Binder mutations against a carboxymuconolactone decarboxylase-like protein

The target is a carboxymuconolactone decarboxylase-like domain-containing protein from Alphaproteobacteria.

Target sequence: MTSEALHTDTYARGKALSEQVNPGMEEALQARYDALVPGLSRTIVDVAYGQFYTRGTVDEKTRLLATVAALAALGGQTRPQLKVNVASARAVGATREEISEIIFQMALYGGLPSMINALNAAIEVFEAEEAADG

Starting binder sequence: MSLEEKAKELAKNAKTDEEMRQAILNYLNAFRFSGDKDVSKLYDFADIIKEKNPGKFDYFKSFVRNHSDAFGAFAGISVDELKAILRYILSR

Backbone model:
Amino acid sequence: MTSEALHTDTYARGKALSEQVNPGMEEALQARYDALVPGLSRTIVDVAYGQFYTRGTVDEKTRLLATVAALAALGGQTRPQLKVNVASARAVGATREEISEIIFQMALYGGLPSMINALNAAIEVFEAEEAADG
Amino acid sequence: MSLEEKAKELAKNAKTDEEMRQAILNYLNAFRFSGDKDVSKLYDFADIIKEKNPGKFDYFKSFVRNHSDAFGAFAGISVDELKAILRYILSR
Repeated sequence: MTSEALHTDTYARGKALSEQVNPGMEEALQARYDALVPGLSRTIVDVAYGQFYTRGTVDEKTRLLATVAALAALGGQTRPQLKVNVASARAVGATREEISEIIFQMALYGGLPSMINALNAAIEVFEAEEAADG
Repeated sequence: MSLEEKAKELAKNAKTDEEMRQAILNYLNAFRFSGDKDVSKLYDFADIIKEKNPGKFDYFKSFVRNHSDAFGAFAGISVDELKAILRYILSR
């Protein structure tokens, strides 16, 4: 995709994707945060969804596993986002073993305590899948 | 009308599985970002669907059973709370 095409109609592309995979997200973010940070909700839709997730160079499974790795290495306050992305990776065919291995290797970049916390967060997602199956 | 109430209306009036999917995800986003994570609201949402749109309640149960992205929207509840809600919904 050309540089020009990547920056054409980015909000429209972002809104289409976000409403497909996460309906109501922009409105909820707007209600919660936009009074404090003007434009936050639209920026997430326009930039994250319209300019990053729709680039197409890597498939969705690869992108989601890369996101899991980044969040695991950041540690700390990323736990809710990590769990969402682990669940999304599972939904598109990533195995529990693949996710666990990727998180384990992030100890090299984020440290052992951060990696353990990320593994515990992933285990909570896996346990929720088992409860839903039971 | 709050985002939560709008999503409840969507769920009560959903005629197709896709409409119900949209309603569920709207509600979960409203819940996730409300700042008030009162777990009883999730039970109430399930009860409203069972009572006011029973024809789509089986889809709701299927969504909860099969879609891990619903669990992401429950971020901030314990695994025990999630198990309790799932048992409640799936046993209805």

Every structure and every effect on binding described here comes from computational prediction, and none has been measured.

What does R32A, in helix 2 of the starting binder, do? The design ranks lower than the start, which remains the baseline. Binder R32 only grazes target V84, yet with alanine the binder cannot be placed on the target with confidence. So slight a contact does not explain the loss.

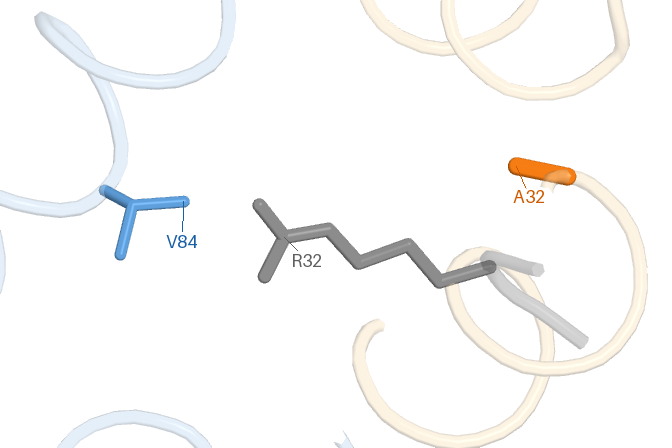
R32A is shown near target V84, with the old side chain in gray, the new one in orange and the target in blue. Each close-up shows one of several predicted models, with close polar atoms joined by dashes; only those that persist from model to model count as bonds in the text.

How does F33D, at the next position, fare? It scores below the baseline and is dropped. Binder F33 rests against target A28, L29 and Y33, while the aspartate design has no reliable predicted placement. A short, charged side chain is probably a poor substitute for a ring on this largely nonpolar patch.

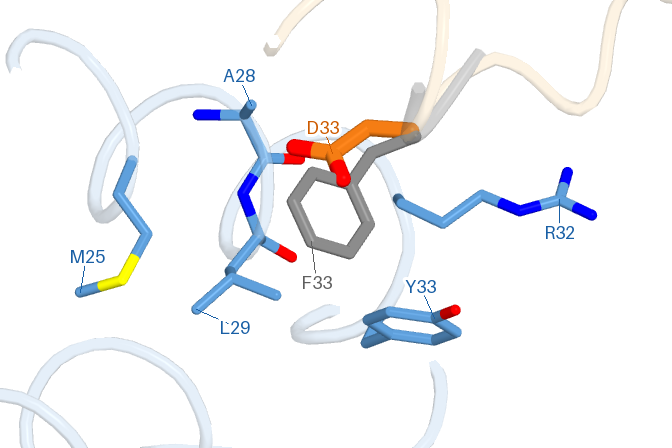
F33D, laid onto the earlier design's pose, is shown with target M25, A28, L29, R32 and Y33.

What happens with L25M, also in helix 2? The design ranks far higher and becomes the baseline. Leucine and methionine both lie against target P23, so no new partner accounts for the gain. The unbranched, more flexible methionine may fit the proline ring better.

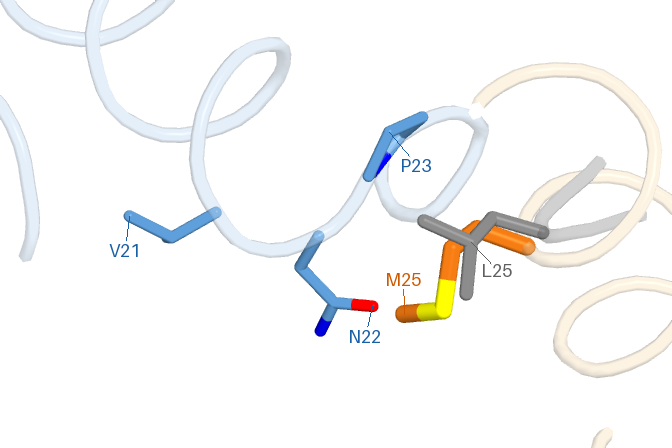
L25M is shown beside target V21, N22 and P23.

Where does D69A, in helix 5, place the design? It scores far above the baseline and is carried forward. Binder D69 touches target A87, V125 and E129, bringing its negative charge close to that of E129. Alanine sits against target A128 and E129, and binder L82 gains contact with target A131. Relief of the charge repulsion is the likely reason for the improvement.

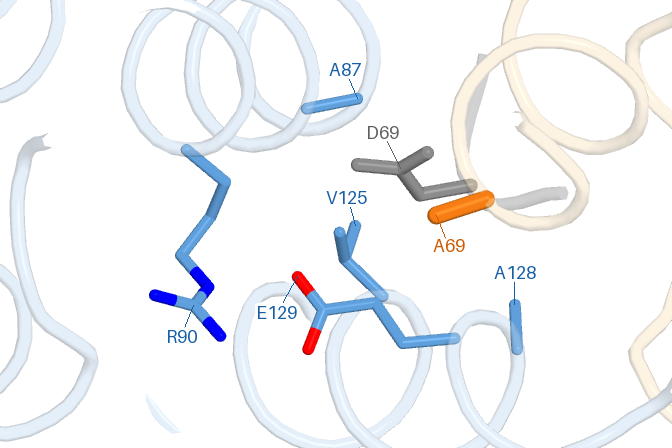
D69A is shown with target A87, R90, V125, A128 and E129.

Does N26F, in helix 2, change the ranking? It ranks about level with the baseline and is not kept. Asparagine only brushes target P23 and G24. Phenylalanine lies against both and reaches target E27, and its backbone hydrogen bonds to that of P23. Binder F74 loses contact with target N22, which may offset these additions.

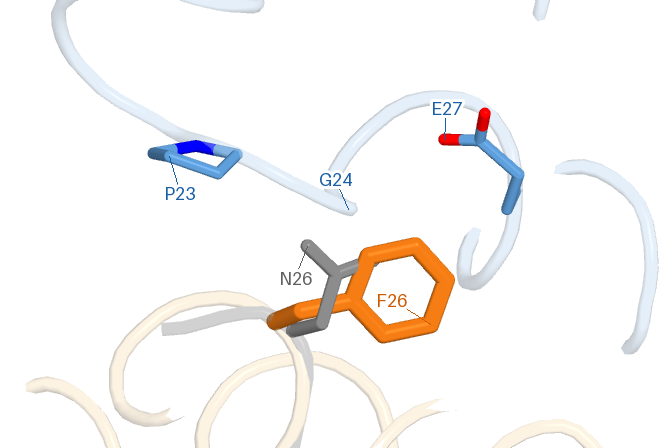
N26F is shown near target P23, G24 and E27.

What comes of Q22K/A70I, in helices 2 and 5? The pair scores above the baseline, and both mutations are kept. Lysine touches target P23 as glutamine does, while isoleucine turns alanine's faint contact with target A87 into a fuller one. Binder N29 loses contact with target M25. Better nonpolar packing at position 70 is a plausible cause, but neither mutation is tested alone.

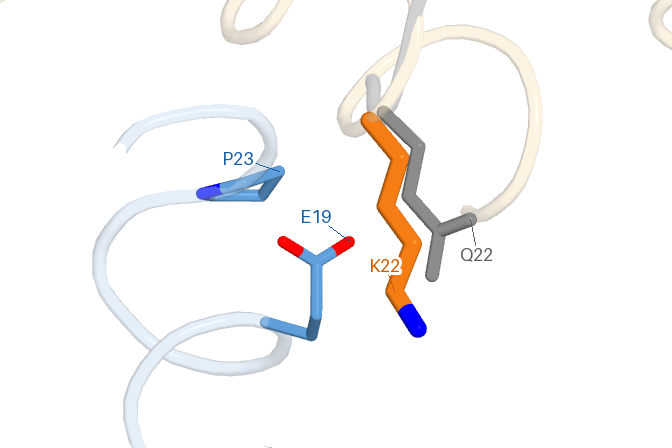
Q22K is shown with target E19 and P23.

How does R21N, in helix 2, compare? It scores about the same, and the baseline stands. Arginine hydrogen bonds to the backbone of target Q20, whereas the shorter asparagine makes no lasting contact with the target. That bond therefore seems dispensable.

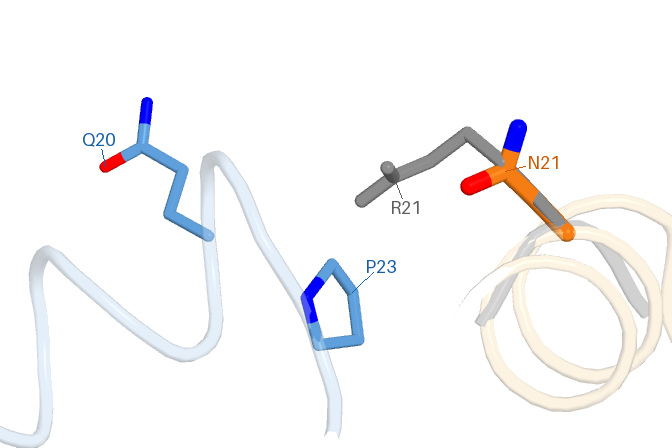
R21N is shown beside target Q20 and P23.

What is the effect of L86I, in helix 6? The ranking hardly moves, so leucine stays. Both isomers cover target A131 and A132, although binder L90 loses its contact with A132. These small nonpolar residues appear to accept either branching pattern.

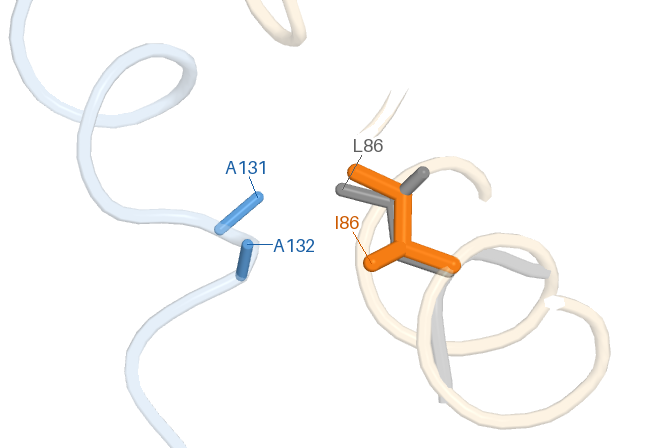
L86I is shown with target A131 and A132.

What about K83R, in the same binder helix? It ranks alongside the baseline and is set aside. Either side chain leans on target A131. Both are long and positively charged, and their hydrocarbon stems probably serve equally well against an alanine.

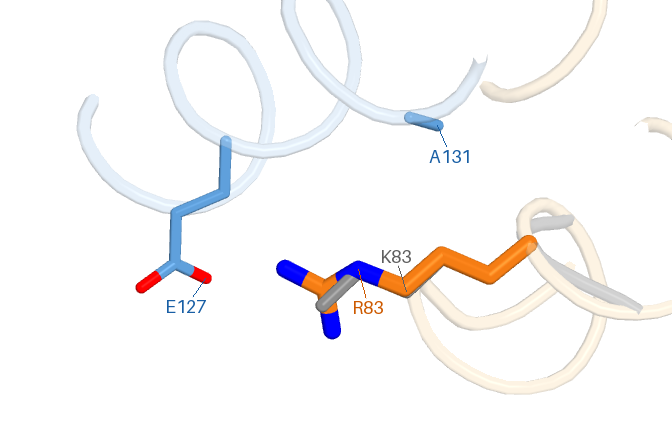
Binder K83R is shown near target E127 and A131.

How does N26H/A73F, in helices 2 and 5, turn out? It scores far below the baseline and is discarded. Histidine sits more closely against target P23 and G24 and adds a backbone hydrogen bond with P23. Binder A73 rests on target V84, but phenylalanine gives this up and only skims target N22. Binder S68 loses its hydrogen bond to the backbone of target E129, and binder A69 leaves target A128 and E129, although binder N29 regains target M25. The bulky ring may displace helix 5, but the two mutations are not tested separately.

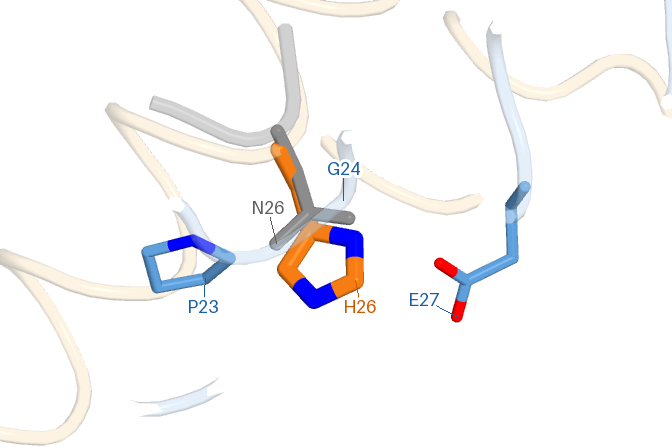
N26H is shown with target P23, G24 and E27.

What does A73E do on its own? The design ranks about equal to the baseline, which keeps its alanine. Glutamate retains the contact with target V84, adds target A87 and V125, and forms a salt bridge with target K83. The position can evidently hold a larger, flexible side chain, though the cost of stripping water from the charges may cancel the benefit of pairing them.

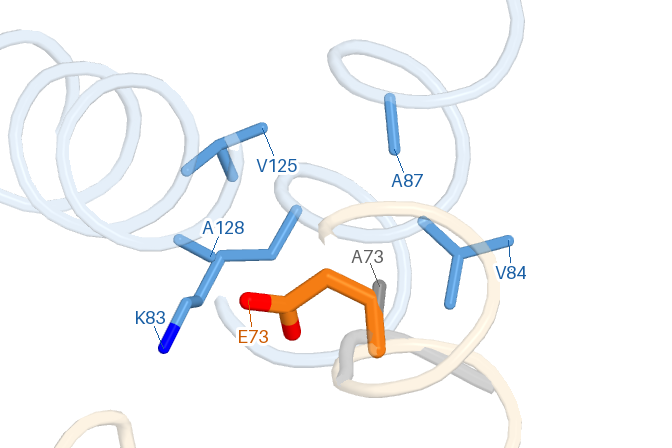
A73E is shown among target K83, V84, A87, V125 and A128.

Does L3M, in helix 1, make a difference? It scores much as the baseline does and is not adopted. Methionine meets target E27 and A31 just as leucine does, which suggests that either nonpolar side chain suffices.

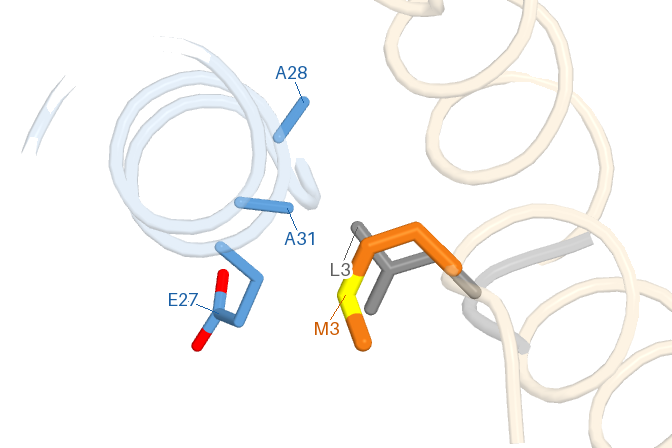
L3M is shown beside target E27, A28 and A31.

Where does N26A/G35D, in helix 2 and the loop after it, land? It ranks roughly even, leaving the baseline unchanged. Asparagine's light touch on target P23 and G24 gives way to a hydrogen bond between the alanine backbone and that of P23. Aspartate forms a salt bridge with target R32, which glycine scarcely reaches. Salt bridges exposed to water often add little, and that may apply here.

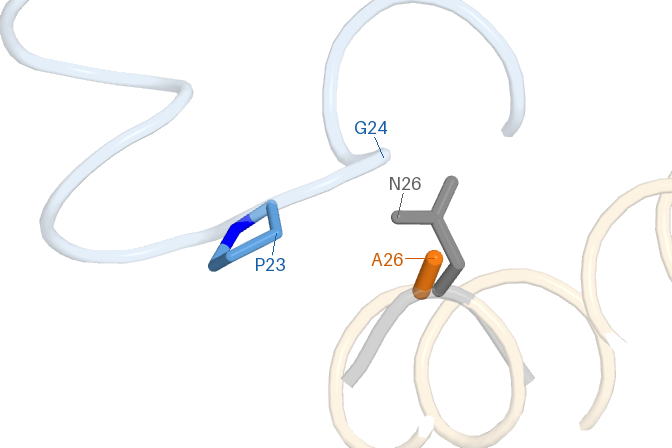
N26A is shown near target P23 and G24.

What follows from M25D, in the binder's helix 2? The design ranks lower, and methionine stays. Aspartate still touches target P23, but binder K22 loses its contact with that proline and binder R21 loses its hydrogen bond to target Q20. Binder N29 regains target M25. A short, charged group probably suits the proline ring poorly and unsettles its neighbors.

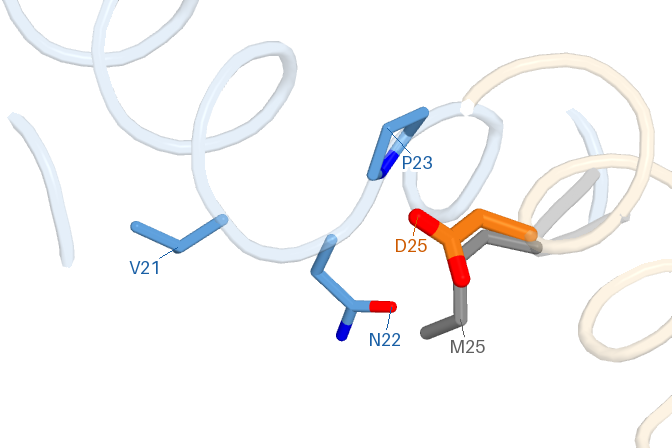
Binder M25D is shown with target V21, N22 and P23.

How does L82W, in helix 6, perform? It scores below the baseline and is not kept. Leucine spans target A128 and A131, while tryptophan retains only A128. Binder S68 loses its hydrogen bond to target E129, and binder A69 and L90 lose target A128 and A132, respectively, though binder N29 regains target M25. The large ring may wedge helices 5 and 6 away from the target's last helix.

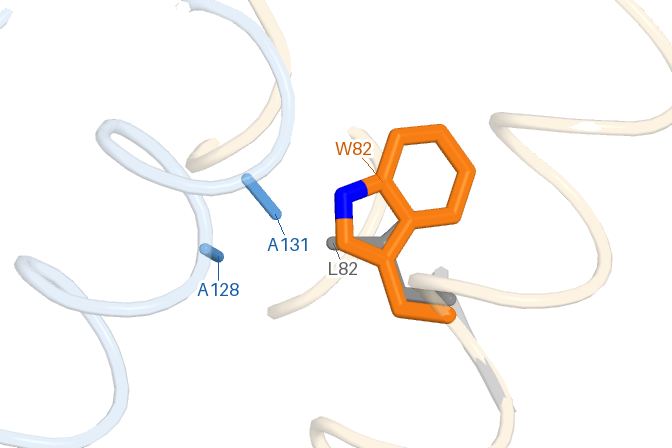
L82W is shown beside target A128 and A131.

What does F33W, in helix 2, bring? The design ranks about the same, so phenylalanine is retained. Tryptophan covers the same target residues, A28, L29 and Y33, and binder N29 again touches target M25. Together with F33D, this suggests that the patch favors a large, mostly nonpolar side chain, with some freedom in ring size.

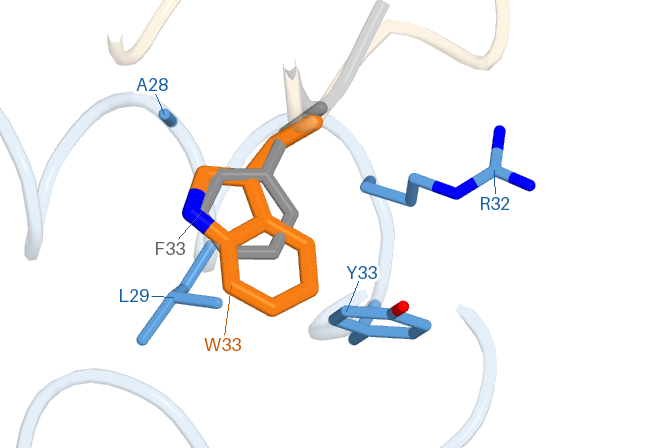
F33W is shown with target A28, L29, R32 and Y33.

How does the design respond to S68P, in helix 5? It scores on a par with the baseline, which stays in place. Serine hydrogen bonds to the backbone of target A128 and E129. Proline cannot donate such bonds but nestles against the same residues, so its packing may compensate.

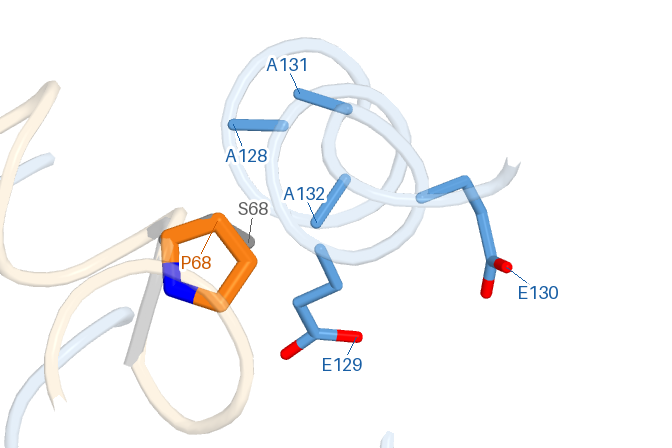
S68P is shown alongside target A128 through A132.

What results from G35Y/R65V, in the loop after helix 2 and in helix 4? The pair ranks about level and is not carried forward. Where glycine only grazes target R32, tyrosine lies against it and hydrogen bonds to its backbone, and the backbone of binder S34 also bonds to that arginine. Position 65 stays in faint contact with target A132, while binder L90 loses that partner. The added loop contacts bring no clear net gain.

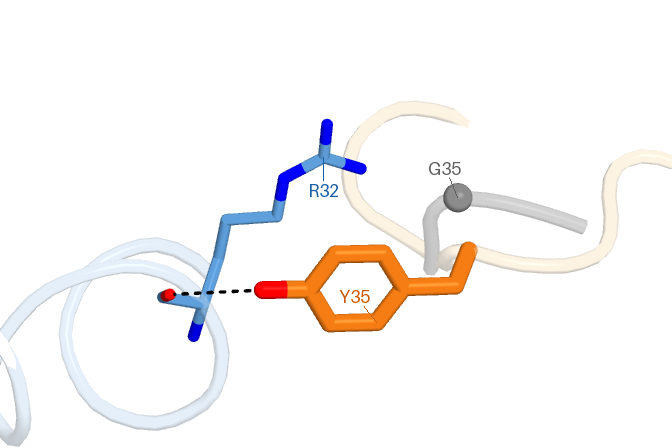
G35Y is shown next to target R32.

How does R21T/V79K, in helices 2 and 6, rank? It ranks lower, and the baseline holds. Threonine gives up arginine's hydrogen bond to target Q20 and finds no stable partner. Binder V79 touches target E124 and E127, whereas lysine leaves E124 and forms a salt bridge with E127. Since R21N loses the same bond at no clear cost, V79K is the likelier cause, though neither mutation is isolated.

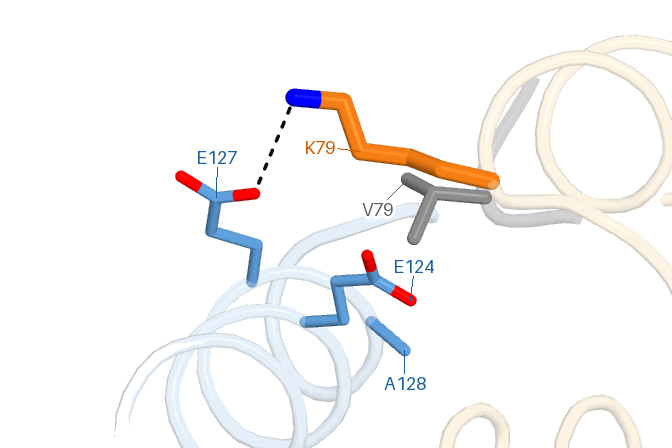
V79K is shown with target E124, E127 and A128.

The best design overall carries Q22K/L25M/D69A/A70I, ranks far higher than the start and has a confidently predicted interface.

Its sequence is: MSLEEKAKELAKNAKTDEEMRKAIMNYLNAFRFSGDKDVSKLYDFADIIKEKNPGKFDYFKSFVRNHSAIFGAFAGISVDELKAILRYILSR

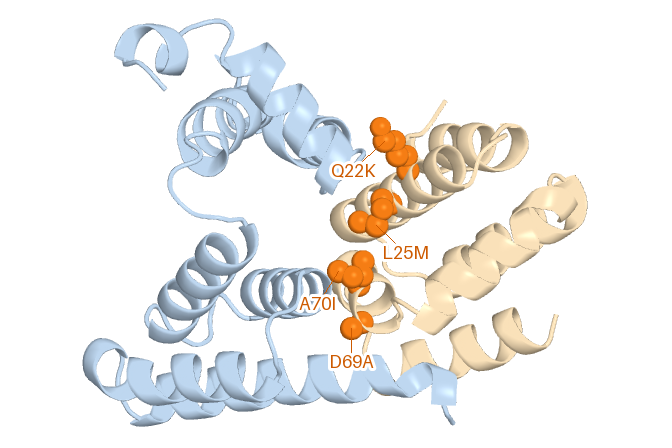
The whole final complex is shown with the target in pale blue, the binder in pale orange and the side chains that differ from the start as orange spheres.

The predictions favor a binder that covers two regions of this target. Around target P23, they prefer methionine at binder position 25 to leucine or aspartate. Binder K22 touches the same proline, and binder N29, never varied, hydrogen bonds to target N22 and the P23 backbone. An aromatic ring at binder position 33 suits target A28, L29 and Y33, while aspartate does not. Binder R32 is preferred to alanine, for reasons the contacts leave unclear.

Across target V84, A87 and the helix from E124 to A132, the predictions favor a small, uncharged alanine at binder position 69, keeping negative charge away from target E129. Binder I70 is favored in combination with K22. Leucine suits position 82, and either leucine or isoleucine suits position 86. Tryptophan at 82 is best avoided, as are the pairs N26H/A73F and R21T/V79K. Designs that add hydrogen bonds or salt bridges at binder positions 26, 35 and 73 rank no higher, so predicted binding seems to depend more on well-fitted nonpolar side chains and the absence of charge repulsion than on extra polar contacts.